Researcher: The target is a DUF4365 domain-containing protein from Rhizobium leguminosarum: MDVKSSQGTGNAALHYAAWQLSRKGWNVMLTARNSKGSDLFCSNDAETIMFGVQSKGLTKRDPVGLGTNLHNLRSDWWIITIKAKTDAPICYIMTLNEVKELCHHSDPTKSRNGVSSIWLQPAGYDQPQFKEAWHRFETLK

The starting design is a 94-residue minibinder: MELDEEEREYLRRLKKAADDAMSKVSRLYEKSKKKYPEKYFQLFDYLADARDLTDKALNGEISLDEFYRNFEEILSAIRKAEKELGISVLEIEQ

The predicted pose of the binder on its target:
């Protein structure tokens, strides 16, 4: 059931991130299917701070696929959750700029398909400053 | 023509093998203390190409015949890159 397992991993990660944000005091809205941009939209009670979140879920410490064009990446913030289907997921909180700066681009002139493939390696996201760094959202002012 | 269940299951296994191989390359690169980044990322990129090609076949974007023709070329590149690094990451039984 590999397809269902992958879909379940993404769902587990998304709801875990939403739960963490909610218990830390954010108003959290899961966006509708086919929504442009973020998987989550978050605000404080006064609605003076608002931000979007892209959620990525993985069963293991694996590379994250980012597609073929960085301009298609949305959301101000990214939460990458590994071990998403276990009792102890691990989340990495990164800005979109950090994701773009740390990802690996394939060279399309050297690709057999002529397509740039973009991946964020574990060495890029698994860093102390991102690990469980939920406090970073509180610096939005 | 649509893929039958056996063909679809084979492609799913192949995609998983490519995903697993990409994960293994990432881990081996870190274990080497990031030696030979050009060779490791070249192998990673070929595996990503194989994964993407398999997805296109599963989604019906290309025929199975077109898949096999292109896959043989990518697999050859993967095997050459594996040999240059002295590793084996893509496990395909048939």
């Amino acid at each position: 059931m590999d397809v269902k397992s992958s879909q379940g991993t993404g769902n587990a990660a998304l709801h875990y991130a939403a739960w963490q944000l909610s218990r830390k005091g954010w108003n959290v809205m899961l966006t509708a299917r086919n929504s442009k941009g973020s998987d989550l939209f978050c605000s404080n009670d006064a609605e003076t701070i608002m931000f979007g979140v892209q959620s990525k879920g993985l069963t293991k410490r694996d590379p994250v696929g980012l597609g073929t064009n960085l301009h298609n990446l949305r959301s101000d913030w990214w939460i990458i959750t590994i071990k998403a289907k276990t009792d102890a997921p691990i989340c990495y909180i990164m800005t979109l700029n950090e994701v773009k700066e740390l990802c690996h681009h394939s060279d399309p002139t050297k690709s057999r398909n002529g397509v740039s493939s973009i991946w964020l390696q574990p060495a890029g996201y698994d860093q102390p400053q991102f690990k469980e760094a939920w406090h970073r959202f509180e610096t939005l002012k | 023509m649509e893929l039958d269940e056996e063909e679809r299951e084979y492609l799913r296994r192949l995609k998983k093998a490519a995903d697993d191989a990409m994960s293994k390359v990432s881990r081996l690169y870190e274990k080497s203390k990031k030696k030979y980044p050009e060779k490791y990322f070249q192998l990673f990129d070929y595996l990503a190409d194989a994964r993407d090609l398999t997805d296109k076949a599963l989604n019906g974007e290309i025929s199975l015949d077109e898949f096999y023709r292109n896959f043989e070329e990518i697999l050859s590149a993967i095997r050459k890159a594996e040999k240059e690094l002295g590793i084996s990451v893509l496990e395909i039984e048939q």

How does it sit?

Modeller: Every structure and binding change here is predicted, not measured. The binder's first two helices cover target P63, W119 and Q121, while its third reaches target R112. This is our initial template.

Researcher: Binder E30 pairs with target R61, A48 rests on target W119, and E73 pairs with target R112. Is E30Y+A48S+E73D worth pursuing?

Modeller: No, predicted binding is far worse. No reliable pose emerges. Losing E30's salt bridge may contribute, but the replacements aren't separated.

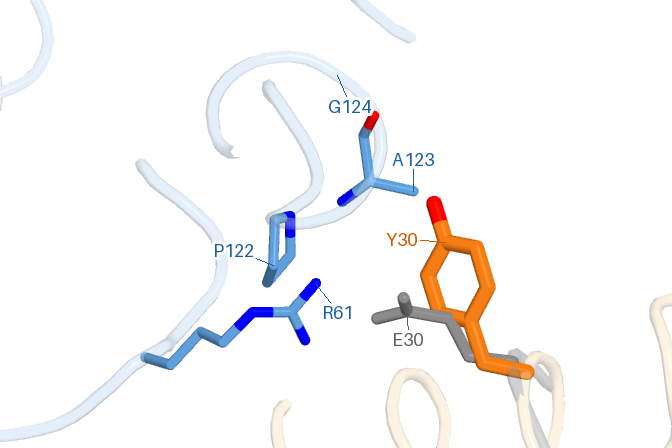
E30Y overlaid on the template's pose near target R61 and A123, with the old side chain gray, the new orange and target residues blue. Throughout, dashed lines are the polar contacts of just the one model drawn; the text counts only contacts that most of the models share.

Researcher: Binder K16, R51 and A77 graze target D2, W119 and R112, respectively. Which direction does binding move with K16F+R51K+A77E?

Modeller: Downward, in the prediction. None gains a steady contact, and binder D45 loses its hydrogen bond to target H104, which may explain the drop.

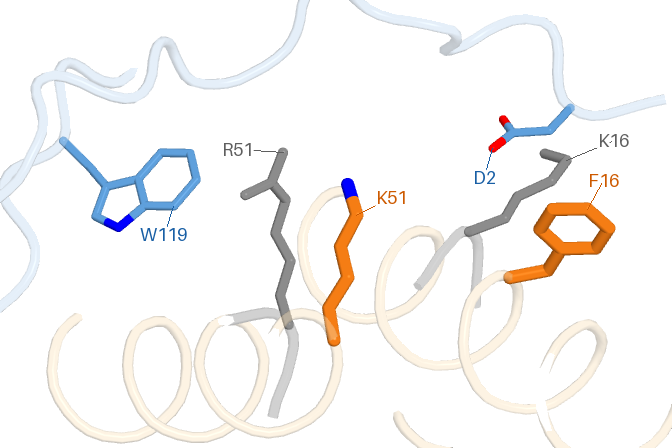
K16F+R51K with target D2 and W119.

Researcher: Binder S23, in the first helix, hydrogen-bonds to target D62. How's binding affected by S23N?

Modeller: Very negatively, as modelled. The placement becomes uncertain, suggesting that asparagine's larger amide cannot substitute for the compact hydroxyl.

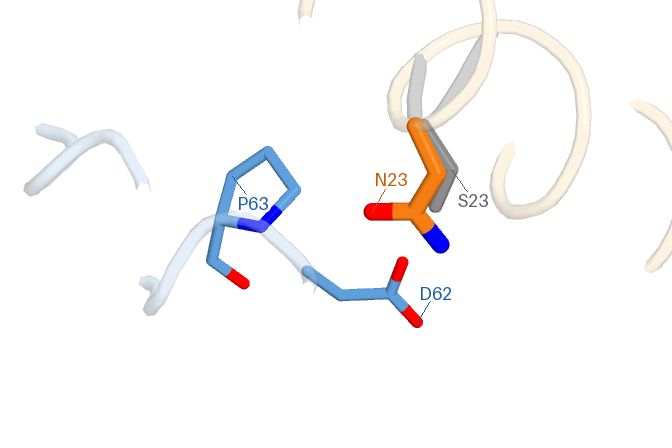
S23N overlaid on the template's pose beside target D62 and P63.

Researcher: Binder K16 and K34 skim target D2 and A123, while A48 meets target W119. Is K16N+K34F+A48Y worth pursuing?

Modeller: No, it's expected to bind worse. F34 packs against target A123 and Y48 against target S117 and W119, but binder D49 leaves target N113. The added bulk may disturb neighbouring contacts.

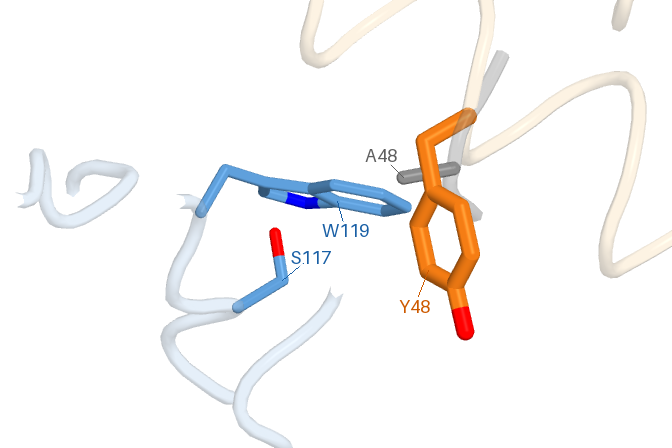
A48Y with target S117 and W119.

Researcher: Binder F41 lies against target H104 and Q121; its K34 and R51 make only glancing contacts. Where does K34P+F41H+R51E take binding?

Modeller: Sharply downward, by prediction, with no dependable pose. Polar histidine may weaken the packing, or proline may distort the binder's loop.

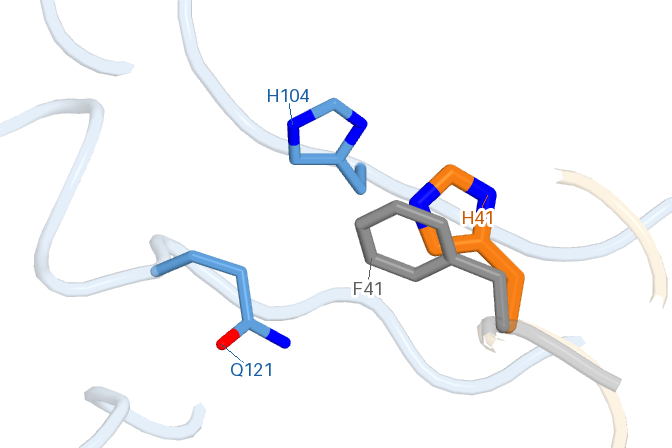
F41H with target H104 and Q121.

Researcher: Binder Y29 and Q42 have no lasting target contacts, and Y46 leans on target R112. How's binding affected by Y29Q+Q42E+Y46F?

Modeller: Positively, in the prediction, so this becomes the template. E42 forms a salt bridge with target K110, while Q29 and F46 merely brush the target. Binder D52 gains a hydrogen bond to target S117, though binder S26 loses one to target Q121. The charge pair plausibly helps, but isn't isolated.

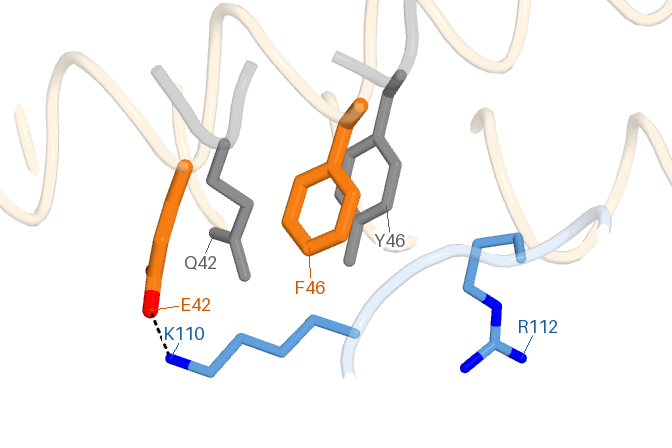
Q42E+Y46F with target K110 and R112.

Researcher: Binder F44, in the second helix, nestles among target P63, H104, W119 and Q121. Is F44Y worth pursuing?

Modeller: No, computed binding is far worse. The pose shifts, Y44 keeps only target P63 and W119, and binder D45 and D49 lose hydrogen bonds. This snug site apparently cannot accommodate the added hydroxyl.

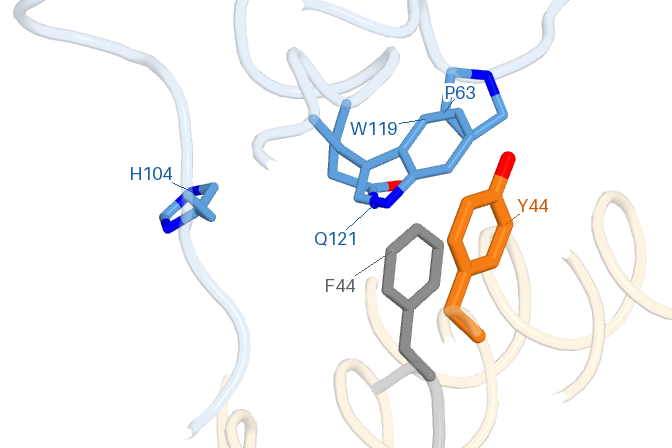
F44Y with target P63, H104, W119 and Q121.

Researcher: Binder M22 and F44 share target W119, and D49 hydrogen-bonds to target R112 and N113. Which way does binding move with M22H+F44M+D49E?

Modeller: Downward, as modelled. In a shifted pose, H22 contacts target P63 and W119 and E49 pairs with target R112, but M44 just grazes target Q121. Losing the aromatic packing probably outweighs those gains.

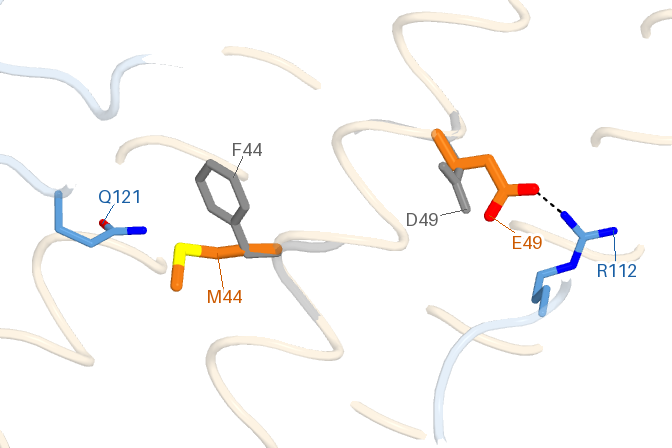
F44M+D49E with target R112 and Q121, the template overlaid on the new pose.

Researcher: Binder S26 skims target P63, Q121 and P122; E30 and E73 pair with target arginines. How's binding affected by S26K+E30Q+E73D?

Modeller: Very negatively, by prediction. No convincing arrangement appears. Lysine may crowd the interface, and glutamine lacks the charge that complements target R61.

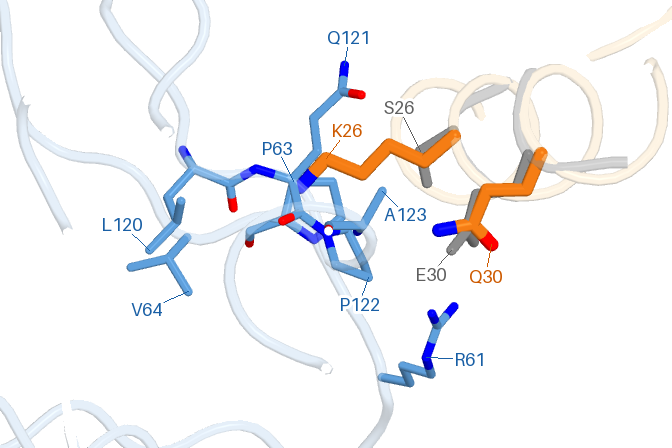
S26K+E30Q overlaid on the template's pose near target R61, P63, Q121 and A123.

Researcher: Binder D20 brushes target K60, while E73 and I74 in the third helix contact target R112. Is D20W+E73W+I74K worth pursuing?

Modeller: No, it's predicted to bind worse. W20 finds no steady partner, W73 lies against target R112, and K74 hydrogen-bonds to target K110's backbone. That seemingly cannot repay the lost salt bridge and hydrogen bonds to target N113 and S117.

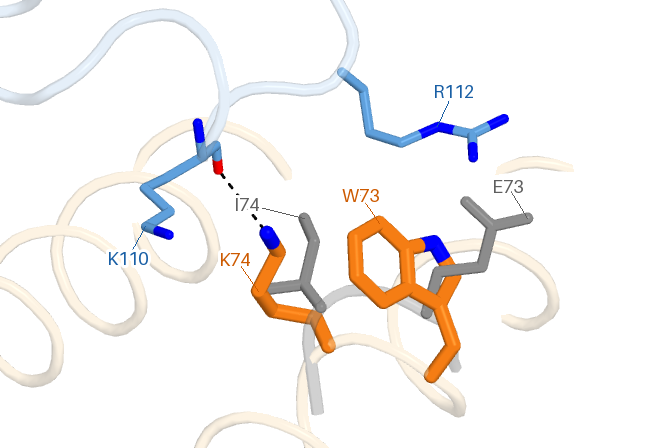
E73W+I74K with target K110 and R112.

Researcher: Binder M22 touches target W119, F41 target H104, and D49 target R112 and N113. Which direction does binding move with M22Q+F41L+D49E?

Modeller: Downward, as computed. Q22 and L41 keep those partners, and E49 still bonds to target R112's backbone, but binder D52 loses target S117. The contacts don't clearly explain the decline.

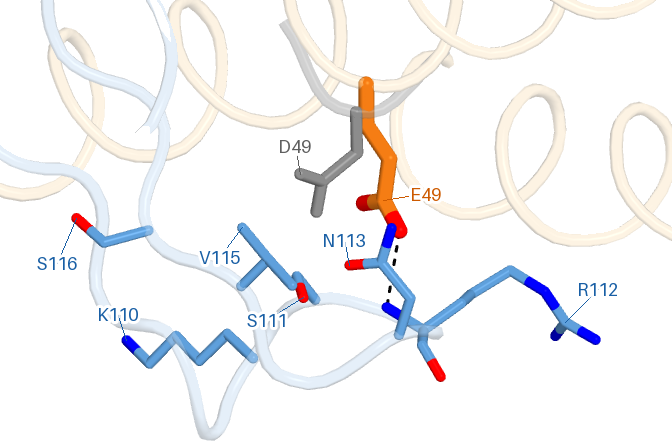
D49E with target S111, R112 and N113.

Researcher: Binder E30 and E73 pair with target R61 and R112, and K56 grazes target N113. How's binding affected by E30Q+K56R+E73R?

Modeller: Very negatively, in the prediction, and the pose is unresolved. Both acids are gone, and R73 may repel target R112.

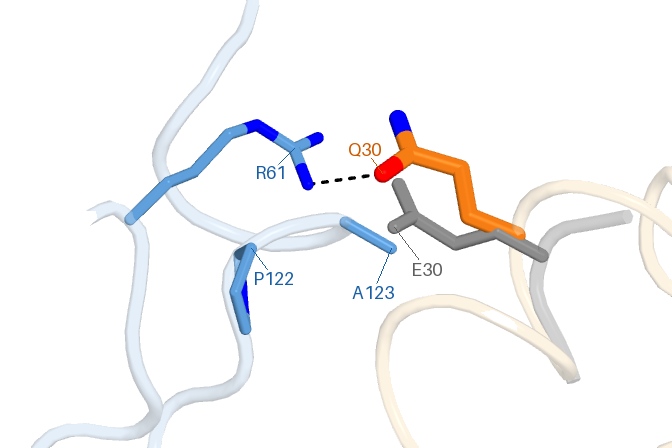
E30Q with target R61, P122 and A123.

Researcher: Binder E30 pairs with target R61, D45 bonds to target H104, and F46 skims target K110. Is E30M+D45P+F46W worth pursuing?

Modeller: No, expected binding is far worse, without a trustworthy pose. Two interacting acids disappear, and proline probably disrupts the second helix.

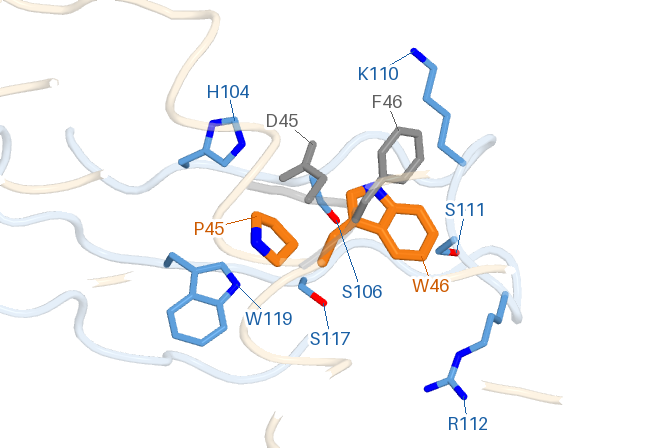
D45P+F46W with target H104, S106, K110 and R112.

Researcher: Binder D19, in the first helix, only just reaches target W119. Which way does binding move with D19Y?

Modeller: Upward, by prediction, making this the template. Y19 packs against target D62, P63 and W119 and hydrogen-bonds to that proline's backbone. The ring likely covers nonpolar surface that aspartate suited poorly, while the hydroxyl finds a polar partner.

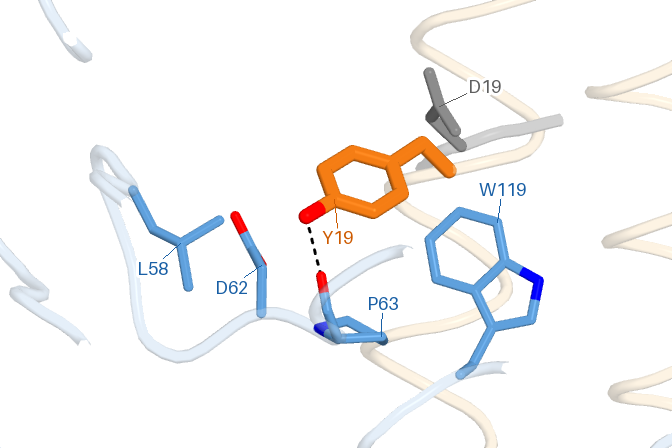
D19Y with target L58, D62, P63 and W119.

Researcher: Binder N70, in the third helix, brushes target R112. How's binding affected by N70F?

Modeller: It isn't, really, as modelled, so the template stays. F70 rests against target R112, but packing on a flexible loop side chain may be worth little.

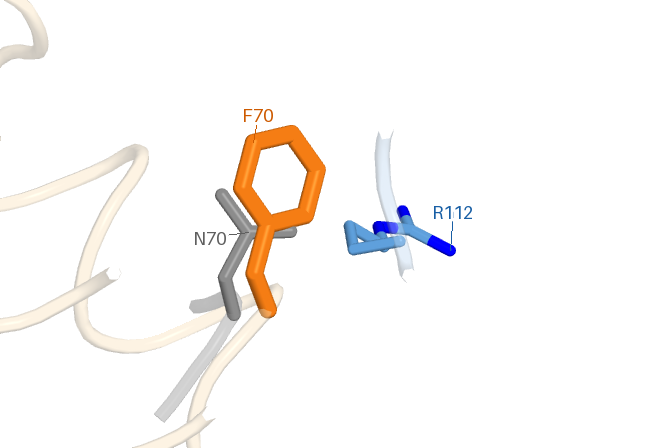
N70F with target R112.

Researcher: Binder R27, in the first helix, lightly contacts target R61. Is R27D worth pursuing?

Modeller: Not for binding; the prediction is about unchanged, and the template stays. D27 forms a salt bridge with target R61, but binder D20 now sits near target D62, and their repulsion may cancel the benefit.

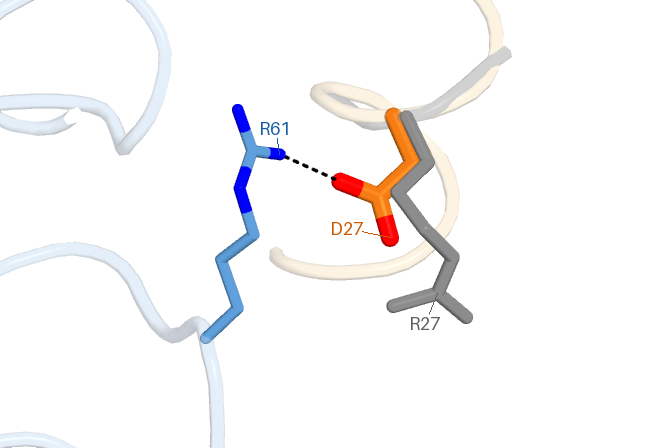
R27D with target R61.

Researcher: Which design comes out best overall?

Modeller: D19Y+Y29Q+Q42E+Y46F, with a confidently modelled interface and far better predicted binding than the start: MELDEEEREYLRRLKKAAYDAMSKVSRLQEKSKKKYPEKYFELFDFLADARDLTDKALNGEISLDEFYRNFEEILSAIRKAEKELGISVLEIEQ

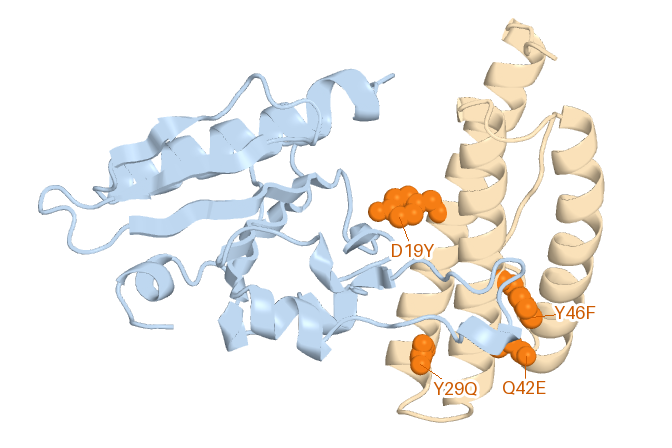
The final complex, with the target pale blue, the binder pale orange and side chains that differ from the start as orange spheres.

Researcher: What does this target want from a binder?

Modeller: The predictions favor close packing over target P63 and W119, supplied by binder Y19 and F44, with M22 and A48 alongside. Single replacements give the clearest evidence: tyrosine at binder position 19, phenylalanine at 44, and a small serine at 23 facing target D62.

Around that centre they favor acids: binder D20, E30 and E42 opposite target K60, R61 and K110, and binder D45 and D52 hydrogen-bonding to target H104 and S117. That evidence is less direct, coming from contacts and combined replacements.

Extra contacts from binder positions 27 and 70 bring no clear predicted gain. The predictions disfavor tyrosine at 44 and asparagine at 23, along with combinations that remove binder E30 or E73 or put proline into the second helix.